How does a small helical protein grip a loop that mixes rigid prolines, exposed backbone and acidic side chains? Proline rings invite nonpolar contact, while backbone oxygens and carboxylates need polar partners to replace the water they lose. That is the problem posed by this site on a DUF664 domain-containing protein from Actinomycetes.

Target: MTHRHEDAPADEAGHGSEPSADDETRAMLLAWLGSKRRHVLAQVEAMTPEDRRTARLPSGWTPLGLVQHLTVDVERFWFAHTLAGEDVDLPEGYAGWQVAAVEDGGPHDQAVLDGYRHECVHSDEVATSLDLDDPPTRPAELPYSSLHEVLLHVLVETATHAGHLDAVRELADGGQRLVLDAPTQP

Starting minibinder: DREERLEFYLRQLDRWGDKLESILKSFDDYADSGGKGSEEELQALLAKFISFMKRFKKFLEIMWKDMIKQ

Computed backbone of the complex, before any changes:
Amino acid sequence: MTHRHEDAPADEAGHGSEPSADDETRAMLLAWLGSKRRHVLAQVEAMTPEDRRTARLPSGWTPLGLVQHLTVDVERFWFAHTLAGEDVDLPEGYAGWQVAAVEDGGPHDQAVLDGYRHECVHSDEVATSLDLDDPPTRPAELPYSSLHEVLLHVLVETATHAGHLDAVRELADGGQRLVLDAPTQP
Amino acid sequence: DREERLEFYLRQLDRWGDKLESILKSFDDYADSGGKGSEEELQALLAKFISFMKRFKKFLEIMWKDMIKQ
């Protein structure tokens, strides 16, 4: 919501205490991204352990694998590695989608979900430490040449995968999360 | 090729230069306030500058290694 009064004076001191338009934009993008991250987690958490490991589309991905992909190929790659320049472990090719098989069940479902949560916390720390127009520490070509563009890309990819999970969830157990419901207005 | 890579890094350096100029302007504005700026404001500017320099140093190291491989 952008209610500006034409007769409102600028802050006398010119301090950085007032949120800039860029600060507001970053906060809005992070809020929407947070909403889609929670959307992803809620869908996977609502599935049975069997469904989390079942590929229901010919492309072969599993819901648990998709969460791991979002963790390492999306969150860690764009925030820790690209924007912040940190030296982090990244998978090659499609390995980020591959979740280890566990014969007697271990706690690895929870570890994968918690890994996503932890990576998202660090991503938010990185994003809040930068301005929207800051270039990535590791050189990147357009459209990924600033925090702003990275936030848009990550938001779009996360939202798209949330939609993929909605469809797979419906195939698995009939659960639905339709766009016509307004559950996550920021 | 080498010319395209050089042009790519020159564009990246322009972006870093623009950011440095923005940070320096913020320090100029603070100094021009005649000491009326808060200590918290100064500490935030210093933190921003240090963070910028650390990232810029890392960027330059990456650029140097990439250009040397030519």

All structures and binding outcomes here come from computation, not measurement. The binder has 70 residues, so higher numbers always mean the target; lower ones mean the binder unless noted. The starting design is the initial running best.

Q: Should K58E be considered a predicted gain in binding?

A: No, it is predicted to lose heavily. Lys58, on helix 2, forms a salt bridge with Asp87 and rests against Thr137. Glutamate keeps only Thr137, and several helix 1 contacts disappear. Pairing with Asp87 apparently outweighs lysine's uncomfortable closeness to positive Arg138.

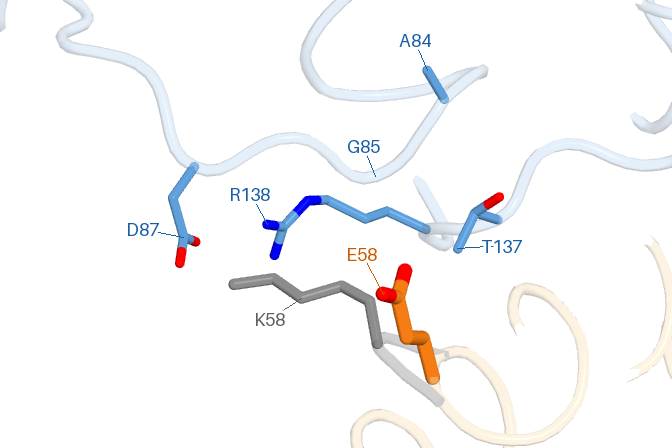
K58E near Asp87, Thr137 and Arg138, with the old side chain gray, the new one orange and target residues blue. In every panel, a dashed line is a polar contact in that particular model; the discussion ignores those that don't recur across predictions.

Q: What is your verdict on F8N/I62F: a predicted help, a hindrance, or neither?

A: Neither, really, so the running best stands. On helix 1, Phe8 lies against Pro139, Ala140 and Glu141, whereas asparagine only grazes the loop. Phe62 adds Thr137 to isoleucine's contacts with Arg138 and Pro139. The binder shifts, and gains may offset losses.

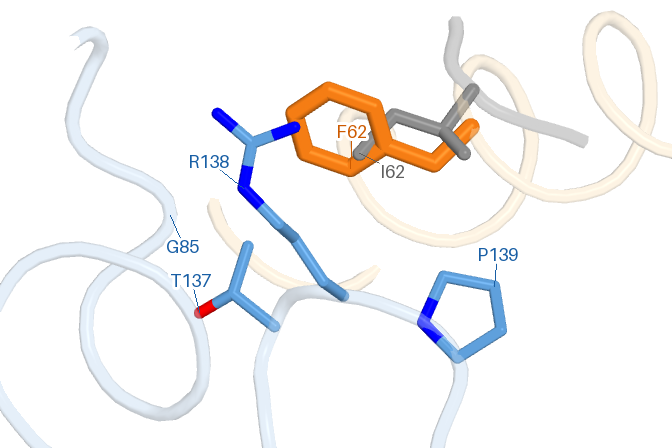
I62F beside Thr137, Arg138 and Pro139.

Q: Does Q12M/K19N compromise predicted binding relative to the running best?

A: Yes, it does. Methionine gives up Gln12's hydrogen bond to the Ala140 backbone and moves from Pro139 to Pro135, Pro136 and Ser145. Asn19 replaces lysine's salt bridges to Asp131, Asp133 and Asp134 with a hydrogen bond to Asp134. Losing charge at this acidic patch is a plausible, though unisolated, cause.

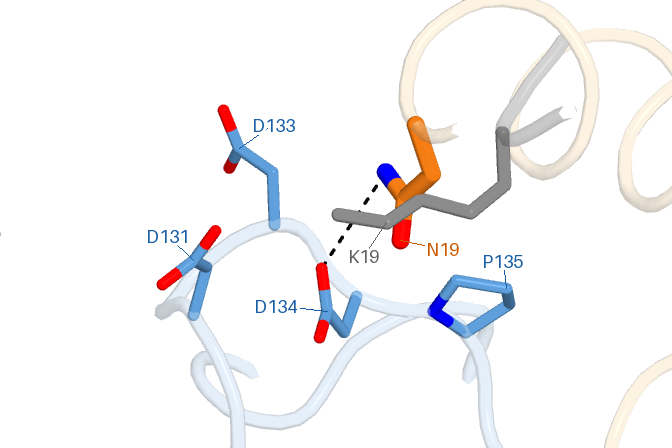
K19N facing Asp131, Asp133 and Asp134.

Q: How does W16Y/K48R compare with the running best in predicted affinity?

A: It falls far short. Trp16 spans Pro135 and Thr137; tyrosine keeps Pro135 and hydrogen-bonds to the Pro136 backbone. Arg48 preserves lysine's bridge to Asp131. The binder repositions, pulling Gln12 and Phe59 off Pro139, but the local contacts hardly explain so large a drop.

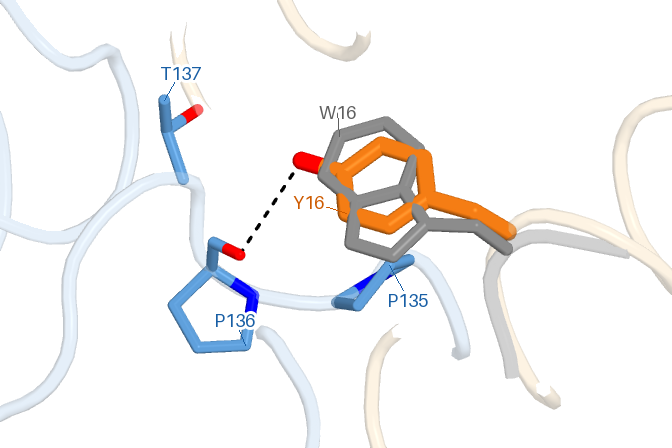
W16Y beside Pro135, Pro136 and Thr137.

Q: Briefly: S51Y and predicted binding?

A: It improves, and this becomes the running best. Ser51 has no lasting target contact, but tyrosine reaches from helix 2 to Ser129 and Leu130. The ring probably helps by covering surface that serine is too short to reach.

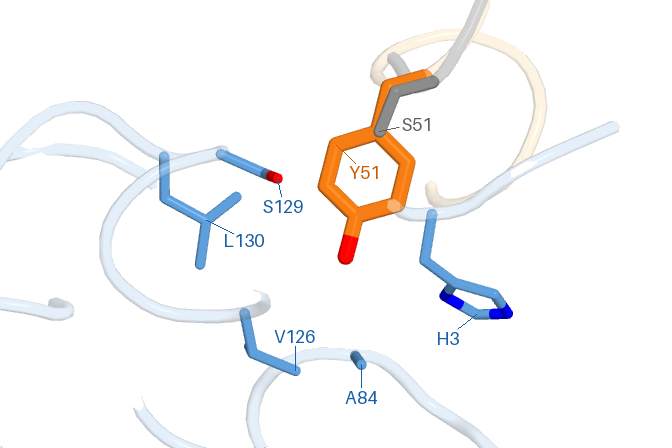
S51Y near Val126, Ser129 and Leu130.

Q: Is F8L/K54Y predicted to be affinity-enhancing, affinity-reducing or affinity-neutral?

A: Affinity-reducing. Leucine touches Pro139 just as Phe8 does, and neither residue at 54 steadily meets the target. Trp16 and Arg55 both lose their packing against Thr137, so the cost may be indirect.

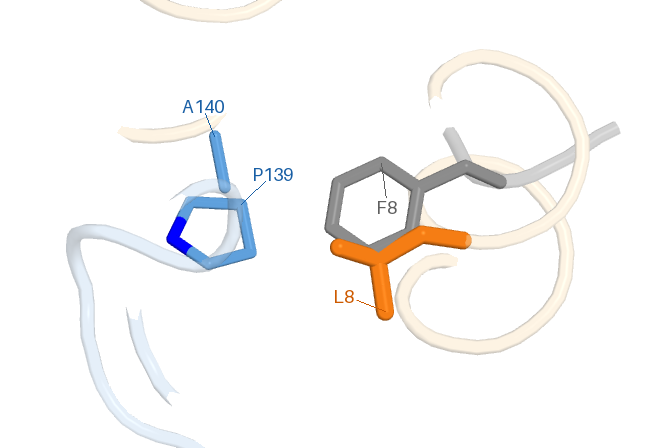
F8L beside Pro139 and Ala140.

Q: Should R15T count as a predicted gain in binding?

A: No, it is neutral and is not kept. Threonine retains Arg15's contact with Pro135 but drops its hydrogen bonds to the backbone of Asp133 and Ser145. Those bonds seem to add little, perhaps because water serves equally well.

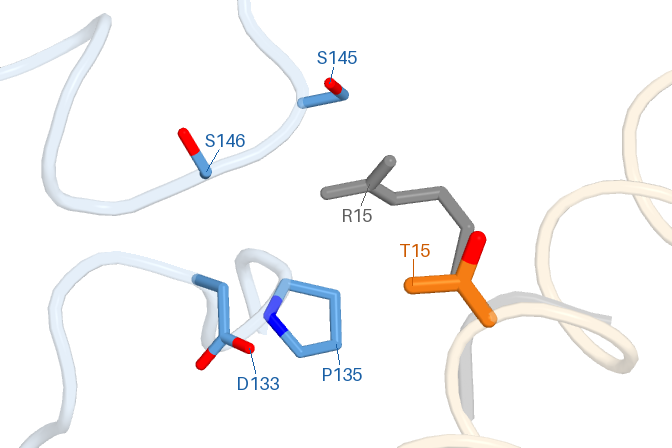
R15T near Asp133, Pro135 and Ser145.

Q: Would you call A44D/R55E a predicted help, a hindrance, or neither?

A: A severe hindrance. Ala44 makes no regular contact, whereas Arg55 lies against Leu130 and Thr137, pairs with Asp134, and hydrogen-bonds to Thr137 and the Pro135 backbone. The variant cannot be placed reliably, so its contacts are unknown. Charge reversal within that network is the likelier culprit.

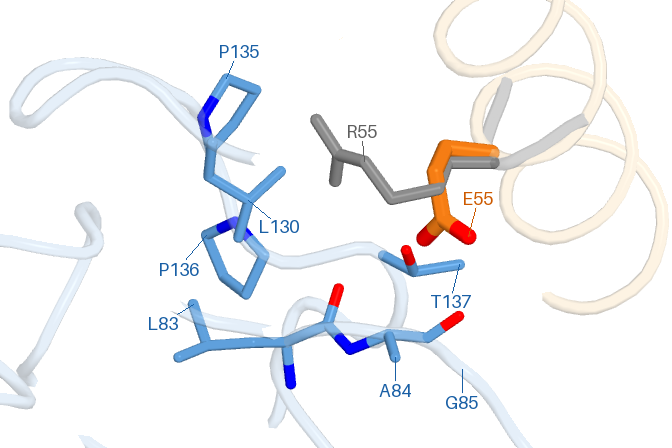
R55E laid onto the earlier design's pose, near Leu130, Pro135 and Thr137.

Q: Does E40K/R55K weaken predicted binding?

A: Yes, greatly. Lys55 keeps the positive charge but holds only Leu130, and the binder shifts. Lys40 also loses glutamate's contact with the target's His15, so blame may be shared. Still, charge alone seems insufficient at 55, where arginine's branched tip can donate hydrogen bonds in several directions.

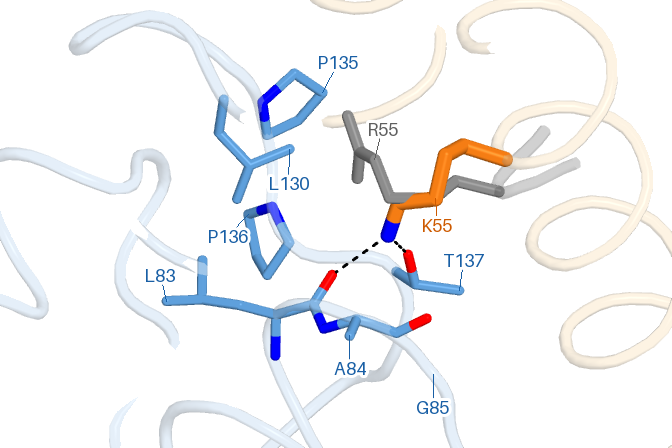
R55K near Leu130, Pro135 and Thr137.

Q: How does the predicted affinity of R15F/E41K compare with the running best?

A: It falls short. Phenylalanine rests on Ser145, surrendering Arg15's backbone bonds and Pro135 contact, while Lys41 loses a faint touch on the target's His15. Threonine shed the same bonds harmlessly, so the ring's bulk, the lost proline contact or Lys41 is a likelier cause.

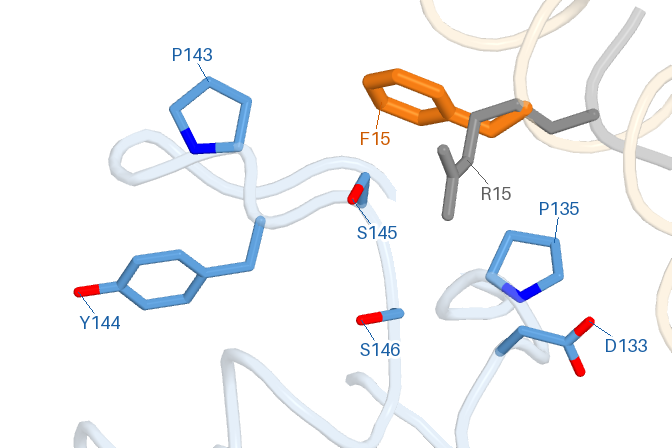
R15F near Asp133, Pro135 and Ser145.

Q: In short, what does F8W/I62V do to predicted binding?

A: It improves it, and both swaps carry forward. In the running best, Phe8 touches only Pro139. Tryptophan adds Pro136, Arg138 and Pro143, and hydrogen-bonds to the backbone of Pro143 and Tyr144. Valine keeps isoleucine's Arg138 contact. The broad indole plausibly suits these prolines, though it is not tested alone. Arg55 loses its Asp134 bridge, which suggests that pairing is dispensable.

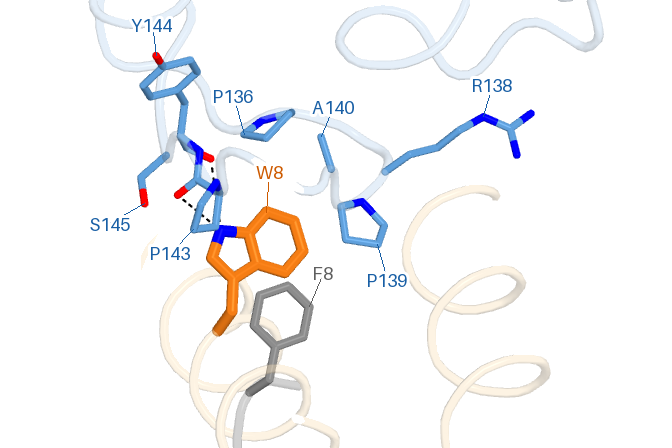
F8W among Pro136, Arg138, Pro139, Pro143 and Tyr144.

Q: Categorise the prediction for W8Y/W16H/K58Q: affinity-enhancing, affinity-reducing or affinity-neutral.

A: Strongly affinity-reducing. Tyr8 keeps Pro139 and Pro143 but loses Pro136, Arg138 and the backbone bonds. His16 holds Pro135 without Thr137. Gln58 trades the Asp87 salt bridge for a backbone bond to Gly85. Any of these could contribute.

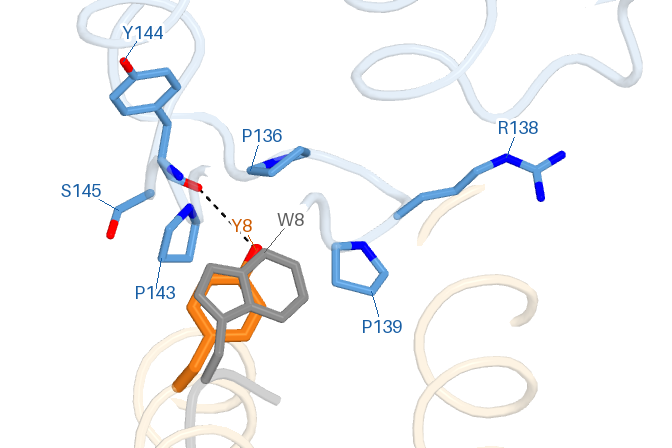
W8Y near Pro136, Pro139 and Pro143.

Q: Should Q12V be considered a predicted gain?

A: No, binding is modelled as neutral, and glutamine stays. Gln12 now touches and hydrogen-bonds to Ser145. Valine keeps only the touch, while Lys19 gains a bridge to Asp133. The hydrogen bond appears optional.

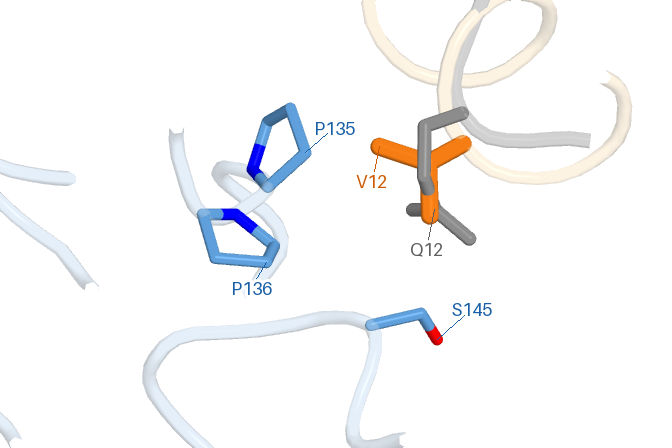
Q12V near Pro135, Pro136 and Ser145.

Q: Your verdict on Y9F/V62A: a predicted help, a hindrance, or neither?

A: A hindrance. Phe9 meets Pro139 as tyrosine does, but alanine loses Val62's contact with Arg138 and merely brushes Thr137 and Pro139. Arg5 also leaves Pro139. Alanine may be too small, although Tyr9's missing hydroxyl could matter too.

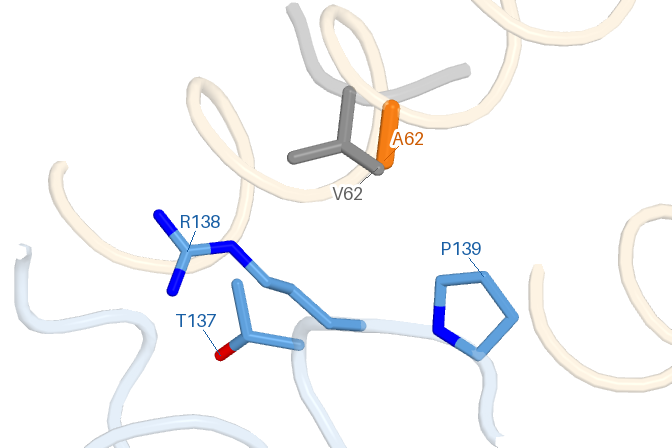
V62A near Thr137, Arg138 and Pro139.

Q: Does Q12N/R15K/W16F compromise predicted binding?

A: No, it is an improvement, and all three are kept. Asn12 retains the Ser145 hydrogen bond and adds Pro135. Lys15 preserves arginine's backbone bonds and Pro135 contact, while Phe16 holds Pro135 but releases Thr137. Arg11 gains a bond to Ser145. These smaller side chains may fit better together around Pro135, but none can be credited alone.

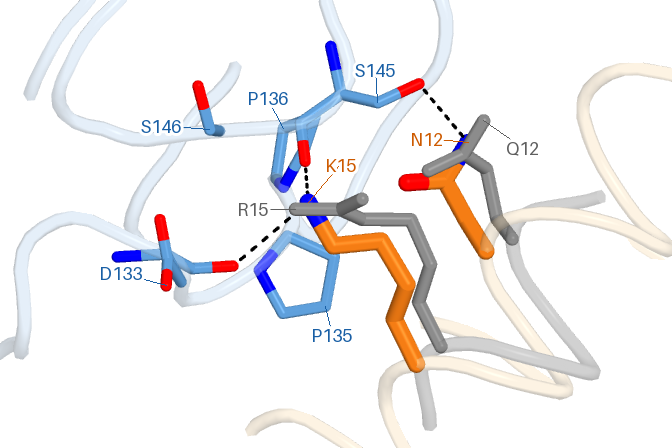
R15K and Q12N near Asp133, Pro135 and Ser145.

The best design overall carries F8W/Q12N/R15K/W16F/S51Y/I62V. It is predicted to bind far better than the start, with a confidently modelled interface.

Final sequence: DREERLEWYLRNLDKFGDKLESILKSFDDYADSGGKGSEEELQALLAKFIYFMKRFKKFLEVMWKDMIKQ

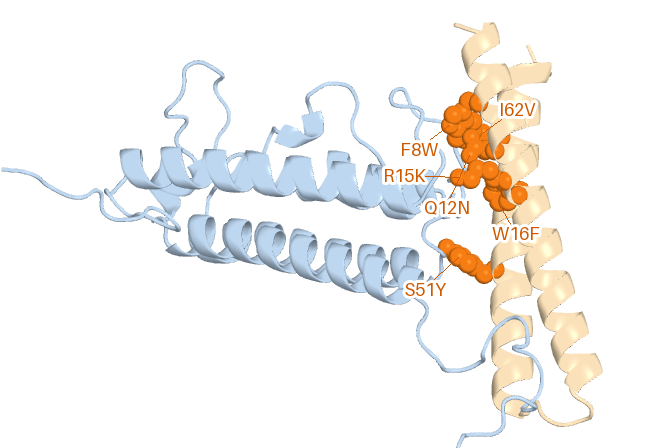
The final complex, with the target pale blue, the binder pale orange and side chains that differ from the start as orange spheres.

What does this target want? The predictions favor nonpolar cover for its prolines and positive charge beside its aspartates. On helix 1, that means Trp8 across Pro136, Pro139 and Pro143, Asn12, Lys15 and Phe16 around Pro135, and Lys19 facing Asp131 and Asp134. Positions 12 and 15 also tolerate valine and threonine, respectively.

On helix 2, they favor Tyr51 over Ser129 and Leu130, Arg55 bonding to Thr137 and nearby backbone, Lys58 paired with Asp87, and at least valine's bulk at 62. They argue most directly against a negative charge at 58. Evidence from combined swaps also discourages replacing Arg55, even with lysine, removing the charge at 19, shrinking Trp8, or putting tyrosine or histidine at 16.